# A nanobody against a Rhodobacterales DUF1127 domain-containing protein

A glutamate projects from a helix of this DUF1127 domain-containing protein, where the starting nanobody's CDR2 and CDR3 meet. Aspartates and an arginine share its helix, and a nonpolar patch lies alongside. None of these binders has been made or assayed, so structures and outcomes alike are predictions.

Target sequence: MAHYTDISRTAGTGLISVVRNMVEGIRLSFARQRAFTTTYNQLDALSDHELADIGLSRGDILDIARETAARI

Starting binder: QVQLVESGGGLVQAGDSLRLSCAASGRTFEDLHMGWFRQAPGKERERVASINRSGDSTDYADSVKGRFTISRDNAKRTLYLQMNTLKPEDTAVYYCAALDFDLNSYWGQGTQVTVSS

The predicted pose of the binder on its target:
Amino acid sequence: MAHYTDISRTAGTGLISVVRNMVEGIRLSFARQRAFTTTYNQLDALSDHELADIGLSRGDILDIARETAARI
Amino acid sequence: QVQLVESGGGLVQAGDSLRLSCAASGRTFEDLHMGWFRQAPGKERERVASINRSGDSTDYADSVKGRFTISRDNAKRTLYLQMNTLKPEDTAVYYCAALDFDLNSYWGQGTQVTVSS
């Protein structure tokens, strides 16, 4: 069973990859939440006039913050 | 950088329909949050409608809900505004607007829509 050793080594590498992917998923989730909050707060602090000057209304802020976060 | 060119404006009678188009040139149409604004003489510019990057979320000013429909065709790099049941109050210069992910804004030159009673 020469390939059993290779299969075991491949399975062990696969488990390391699963753990790494889980850690990366957690880190990405935090980065997305930070990006959402930062973008939302920056836009919410603008007046209605300032928002209109950049092509937005106050009703657009949530979509922009969500889309910015999702790009990460 | 993005360049926006509106078309489709004109003079129509109350109750008529018009469709405005906004052609975008540049490399990032799919990355743009887009909308239509309008400005009547002596008034501040107001948002008419907006659409997110994927086209699955739209928002409208109360004054146009049920009459106007915003849409986008990412393959044709074009934003649309279908305006039905036009009223004299809809008379304005209509502007296409876009915002990229870095919050840079882009505006078209505007197209005049005039609705006579």

Numbering is sequential along each chain rather than by an antibody scheme. Every substitution is in the binder and is compared with the current lead, initially the starting design.

## H to V at position 33

When H becomes V at position 33 in CDR1, contact with the target is predicted to weaken greatly. Histidine rests against target D60 and I64, which valine may be too short to reach. The variant has no reliable modelled pose.

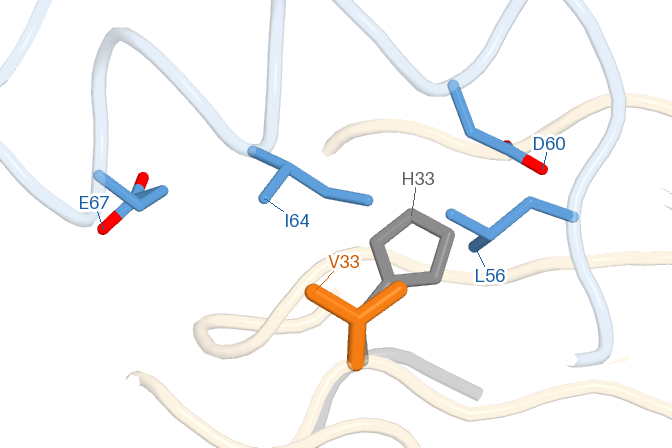
H (gray) to V (orange) at position 33, with target L56, D60, I64 and E67 in blue. Each close-up shows one of several predicted models, with close polar atoms joined by dashes; the discussion ignores those that don't recur across predictions.

## F to W at position 101

The predicted effect of F to W at position 101 in CDR3 is favorable. Phenylalanine touches target E67, T68 and R71. Tryptophan keeps only E67 and R71, but its broader ring may cover them better. This variant becomes the current lead.

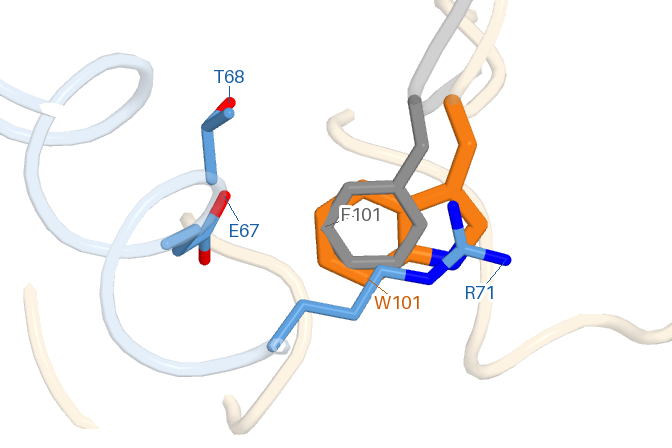
F to W at position 101, with target E67, T68 and R71.

## R to P at position 53

Once R to P is introduced at position 53 in CDR2, the modelled interaction weakens sharply, leaving no dependable pose. Arginine holds target E67 through packing, a salt bridge and a backbone hydrogen bond. Proline lacks both the charge and a backbone NH.

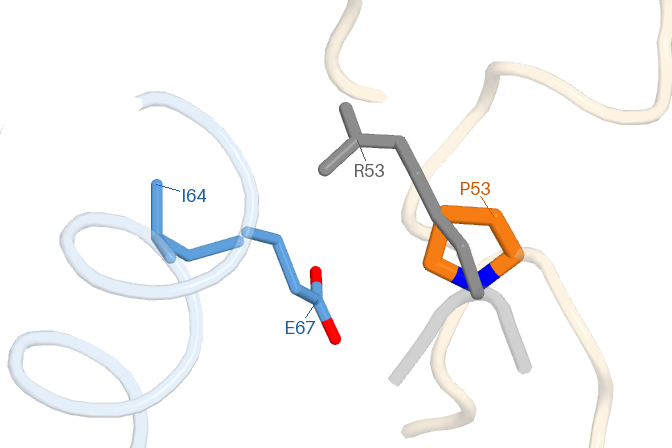
R to P at position 53, with target I64 and E67.

## L to D at position 99

If we introduce L to D at position 99 in CDR3, we see much looser predicted binding. Leucine lies against target L56, a nonpolar contact where a charge is probably costly. No convincing pose emerges.

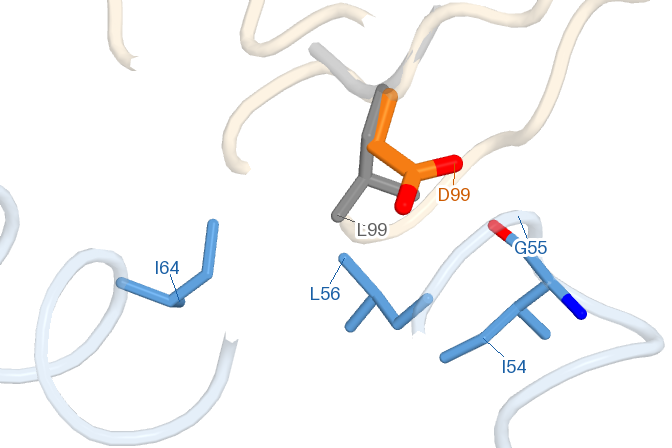
L to D at position 99, overlaid on the earlier design's pose, with target I54, G55, L56 and I64.

## R to Q at position 53

With R to Q at position 53, binding is expected to weaken greatly. Glutamine retains the backbone NH but cannot form the salt bridge to target E67. This suggests that charge matters, although the variant cannot be placed reliably.

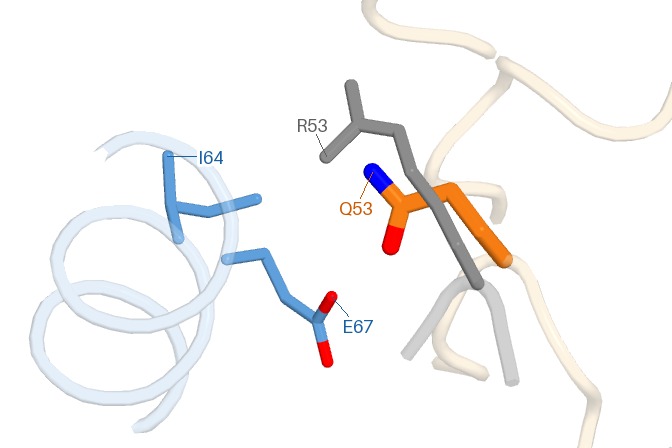
R to Q at position 53, with target I64 and E67.

## W to Q at position 101

The computed effect of W to Q at position 101 is strongly detrimental. The pose becomes uncertain, plausibly because a flexible amide cannot replace the ring lying against target E67 and R71.

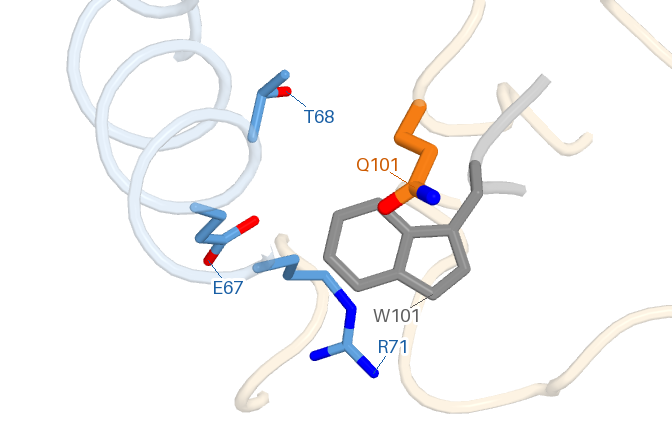
W to Q at position 101, with target E67, T68 and R71.

## L to V at position 99

Once L to V is introduced at position 99, the predicted interaction strengthens. Valine keeps target L56 and adds G55, while binder H33 reaches L56 and binder N52 regains its starting hydrogen bond to target E67. A compact nonpolar residue may let the surfaces settle together. This becomes the current lead.

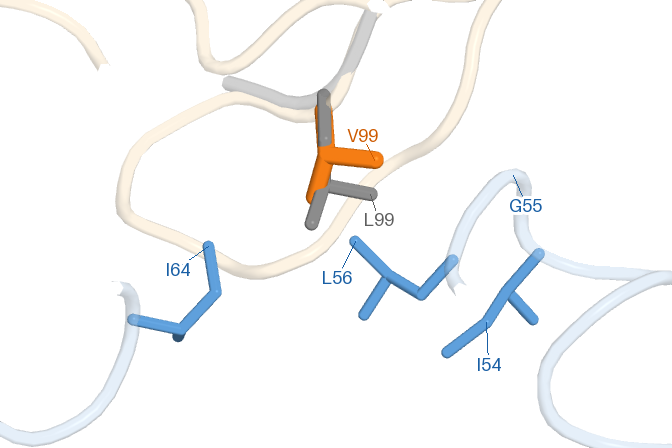
L to V at position 99, with target I54, G55, L56 and I64.

## R to V at position 53

If we change R to V at position 53, we see looser modelled binding. Packing and the backbone hydrogen bond to target E67 survive, but the salt bridge goes. Binder N52 and W101 also lose contacts with E67, and new polar contacts from binder D31 and H33 apparently cannot compensate.

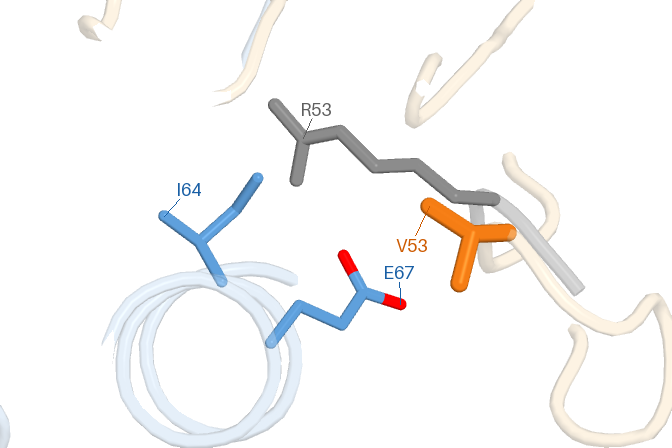
R to V at position 53, with target I64 and E67.

## W to S at position 101

When W becomes S at position 101, binding is predicted to weaken greatly. Serine hydrogen-bonds to target R71 but gives up E67. The contacts gained with binder V99 also vanish, suggesting that the ring supports the wider interface.

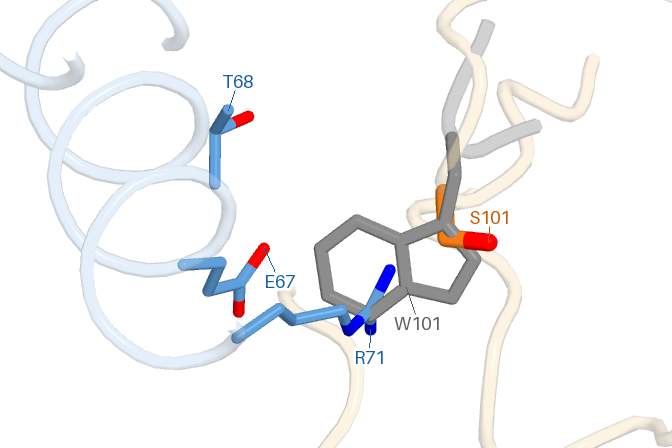
W to S at position 101, with target E67, T68 and R71.

## D to K at position 59

The predicted effect of D to K at position 59 in CDR2 is favorable. Aspartate sits near the like charge of target D60, whereas lysine forms a salt bridge with target D63. Trading repulsion for attraction probably outweighs the lost contact between binder V99 and target G55. This becomes the current lead.

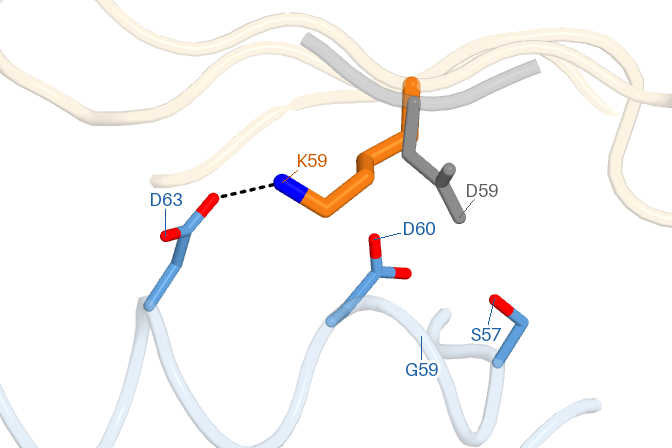
D to K at position 59, with target S57, G59, D60 and D63.

## W to F at position 101

Once W reverts to F at position 101, the computed interaction persists about unaltered. Phenylalanine keeps target E67 and R71 and recovers T68. Either ring appears to serve in this background, and the current lead retains tryptophan.

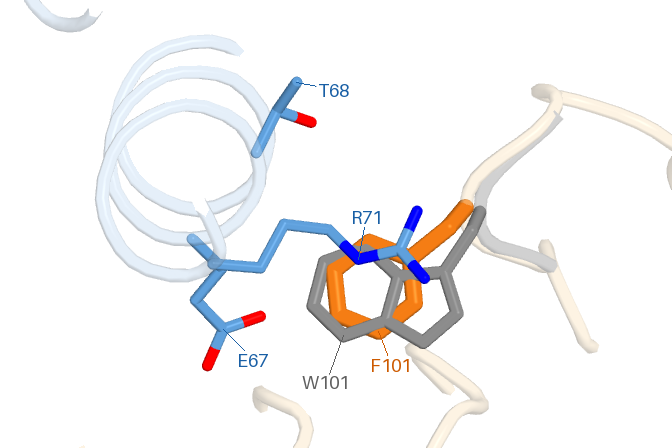
W to F at position 101, with target E67, T68 and R71.

## W to S at position 101, alongside K59

If we introduce W to S at position 101 with binder K59 present, we see looser predicted binding. Serine now makes no lasting target contact, so nothing replaces the ring's packing against target E67 and R71.

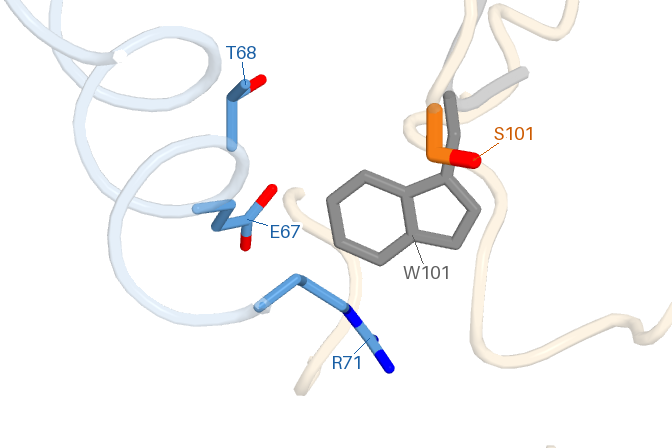
W to S at position 101, with target E67, T68 and R71.

## N to R at position 52

When N becomes R at position 52 in CDR2, binding is expected to weaken. Arginine gains a salt bridge to target D63 but loses asparagine's hydrogen bond to E67 and approaches the positive target R66. Binder S57 also loses its hydrogen bond to D63. Together these costs seem to exceed the gain.

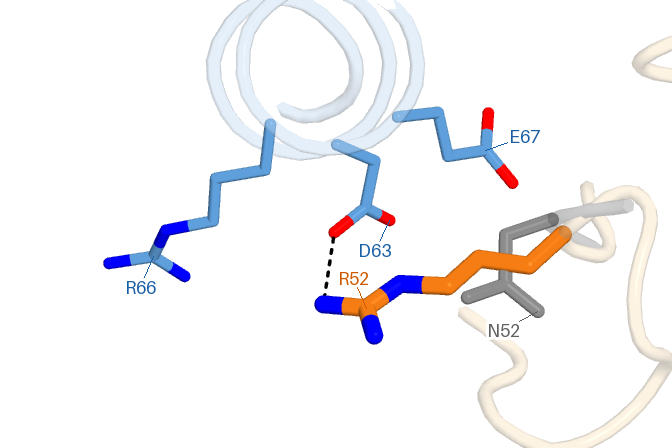
N to R at position 52, with target D63, R66 and E67.

## W to D at position 101

The modelled effect of W to D at position 101 is detrimental. Both the new aspartate and binder D31 form salt bridges with target R71, but the ring's packing disappears and binder R53 comes near R71's like charge. Charge pairing appears a poor replacement for aromatic surface here.

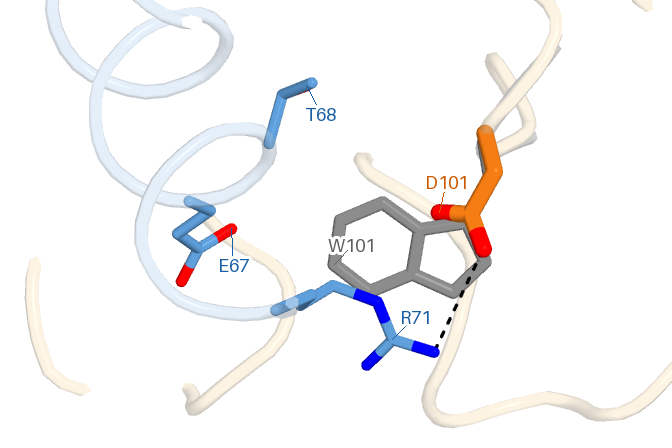
W to D at position 101, with target E67, T68 and R71.

## S to Y at position 57

Once S to Y is introduced at position 57 in CDR2, the predicted interaction weakens sharply. Serine hydrogen-bonds to target D63, while tyrosine merely rests against it. The bulky ring probably carries its hydroxyl beyond useful reach of the carboxylate.

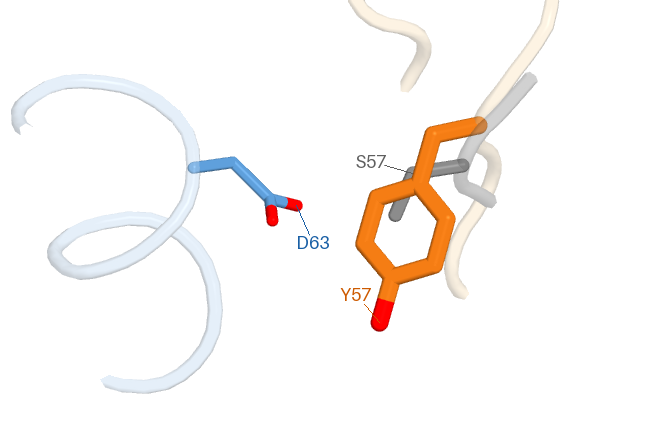
S to Y at position 57, with target D63.

## R to W at position 53

If we change R to W at position 53, we see looser computed binding. Tryptophan spreads over target I64, E67 and T68 and keeps the backbone hydrogen bond. The extra packing apparently does not repay the lost salt bridge to E67.

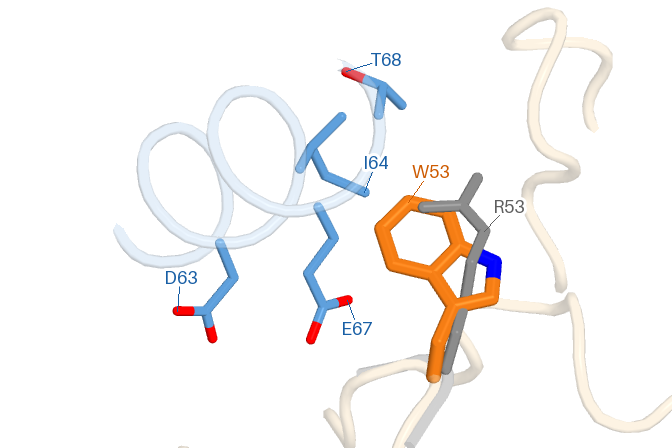
R to W at position 53, with target D63, I64, E67 and T68.

## W to T at position 101

With W to T at position 101, contact with the target is predicted to weaken. Threonine touches target R71 but not E67, and binder R53 loses its salt bridge to E67. The ring may help keep that pair aligned.

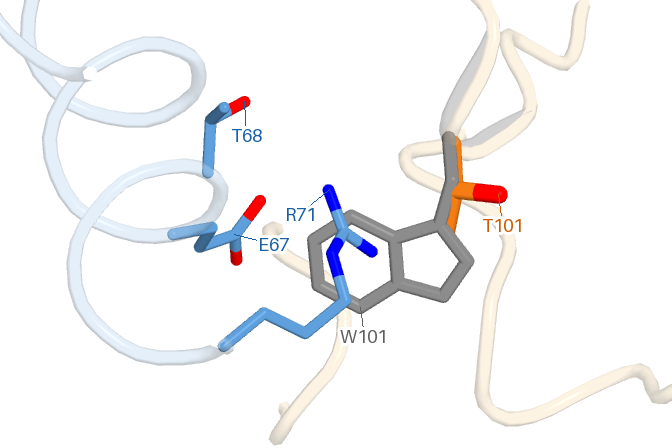
W to T at position 101, with target E67, T68 and R71.

## S to I at position 105

The predicted effect of S to I at position 105 in CDR3 is strongly detrimental. Isoleucine preserves serine's contact with target I54 and adds G55, so the contacts do not explain the decline.

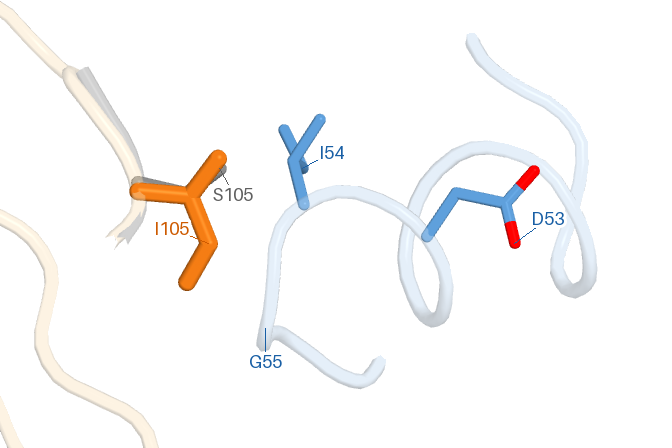
S to I at position 105, with target D53, I54 and G55.

## What this target wants from a binder

The best design combines D to K at position 59, L to V at position 99 and F to W at position 101. It is predicted to bind far better than the start, with moderate confidence in the modelled interface.

Final binder: QVQLVESGGGLVQAGDSLRLSCAASGRTFEDLHMGWFRQAPGKERERVASINRSGDSTKYADSVKGRFTISRDNAKRTLYLQMNTLKPEDTAVYYCAAVDWDLNSYWGQGTQVTVSS

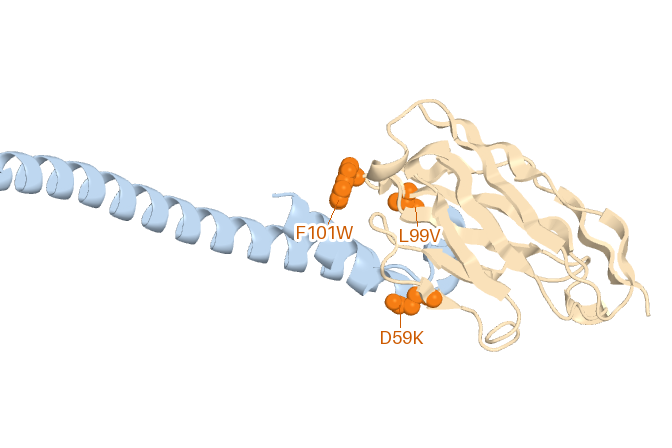
The final complex, with the target pale blue, the binder pale orange and side chains that differ from the start as orange spheres.

Along the target's acidic helix, the predictions favor well-placed positive charges and compact hydrogen-bond donors. Binder R53 and N52 engage target E67, binder K59 and S57 engage target D63, and binder H33 covers target D60 and I64. Position 101 suits an aromatic ring, W or F, against target E67 and R71, while position 99 suits a small nonpolar residue against target L56.

Other contacts are modelled but never varied. Binder R47 and S50 hold target D60, binder F37 and W107 meet the stretch around target G55, and binder L103 touches target L43.

The predictions disfavor aspartate at binder position 59 or 99, loss of the charge at 53, valine at 33 and nonaromatic residues at 101. They also disfavor the larger side chains tried at 52, 57 and 105, even where these add a salt bridge or more packing.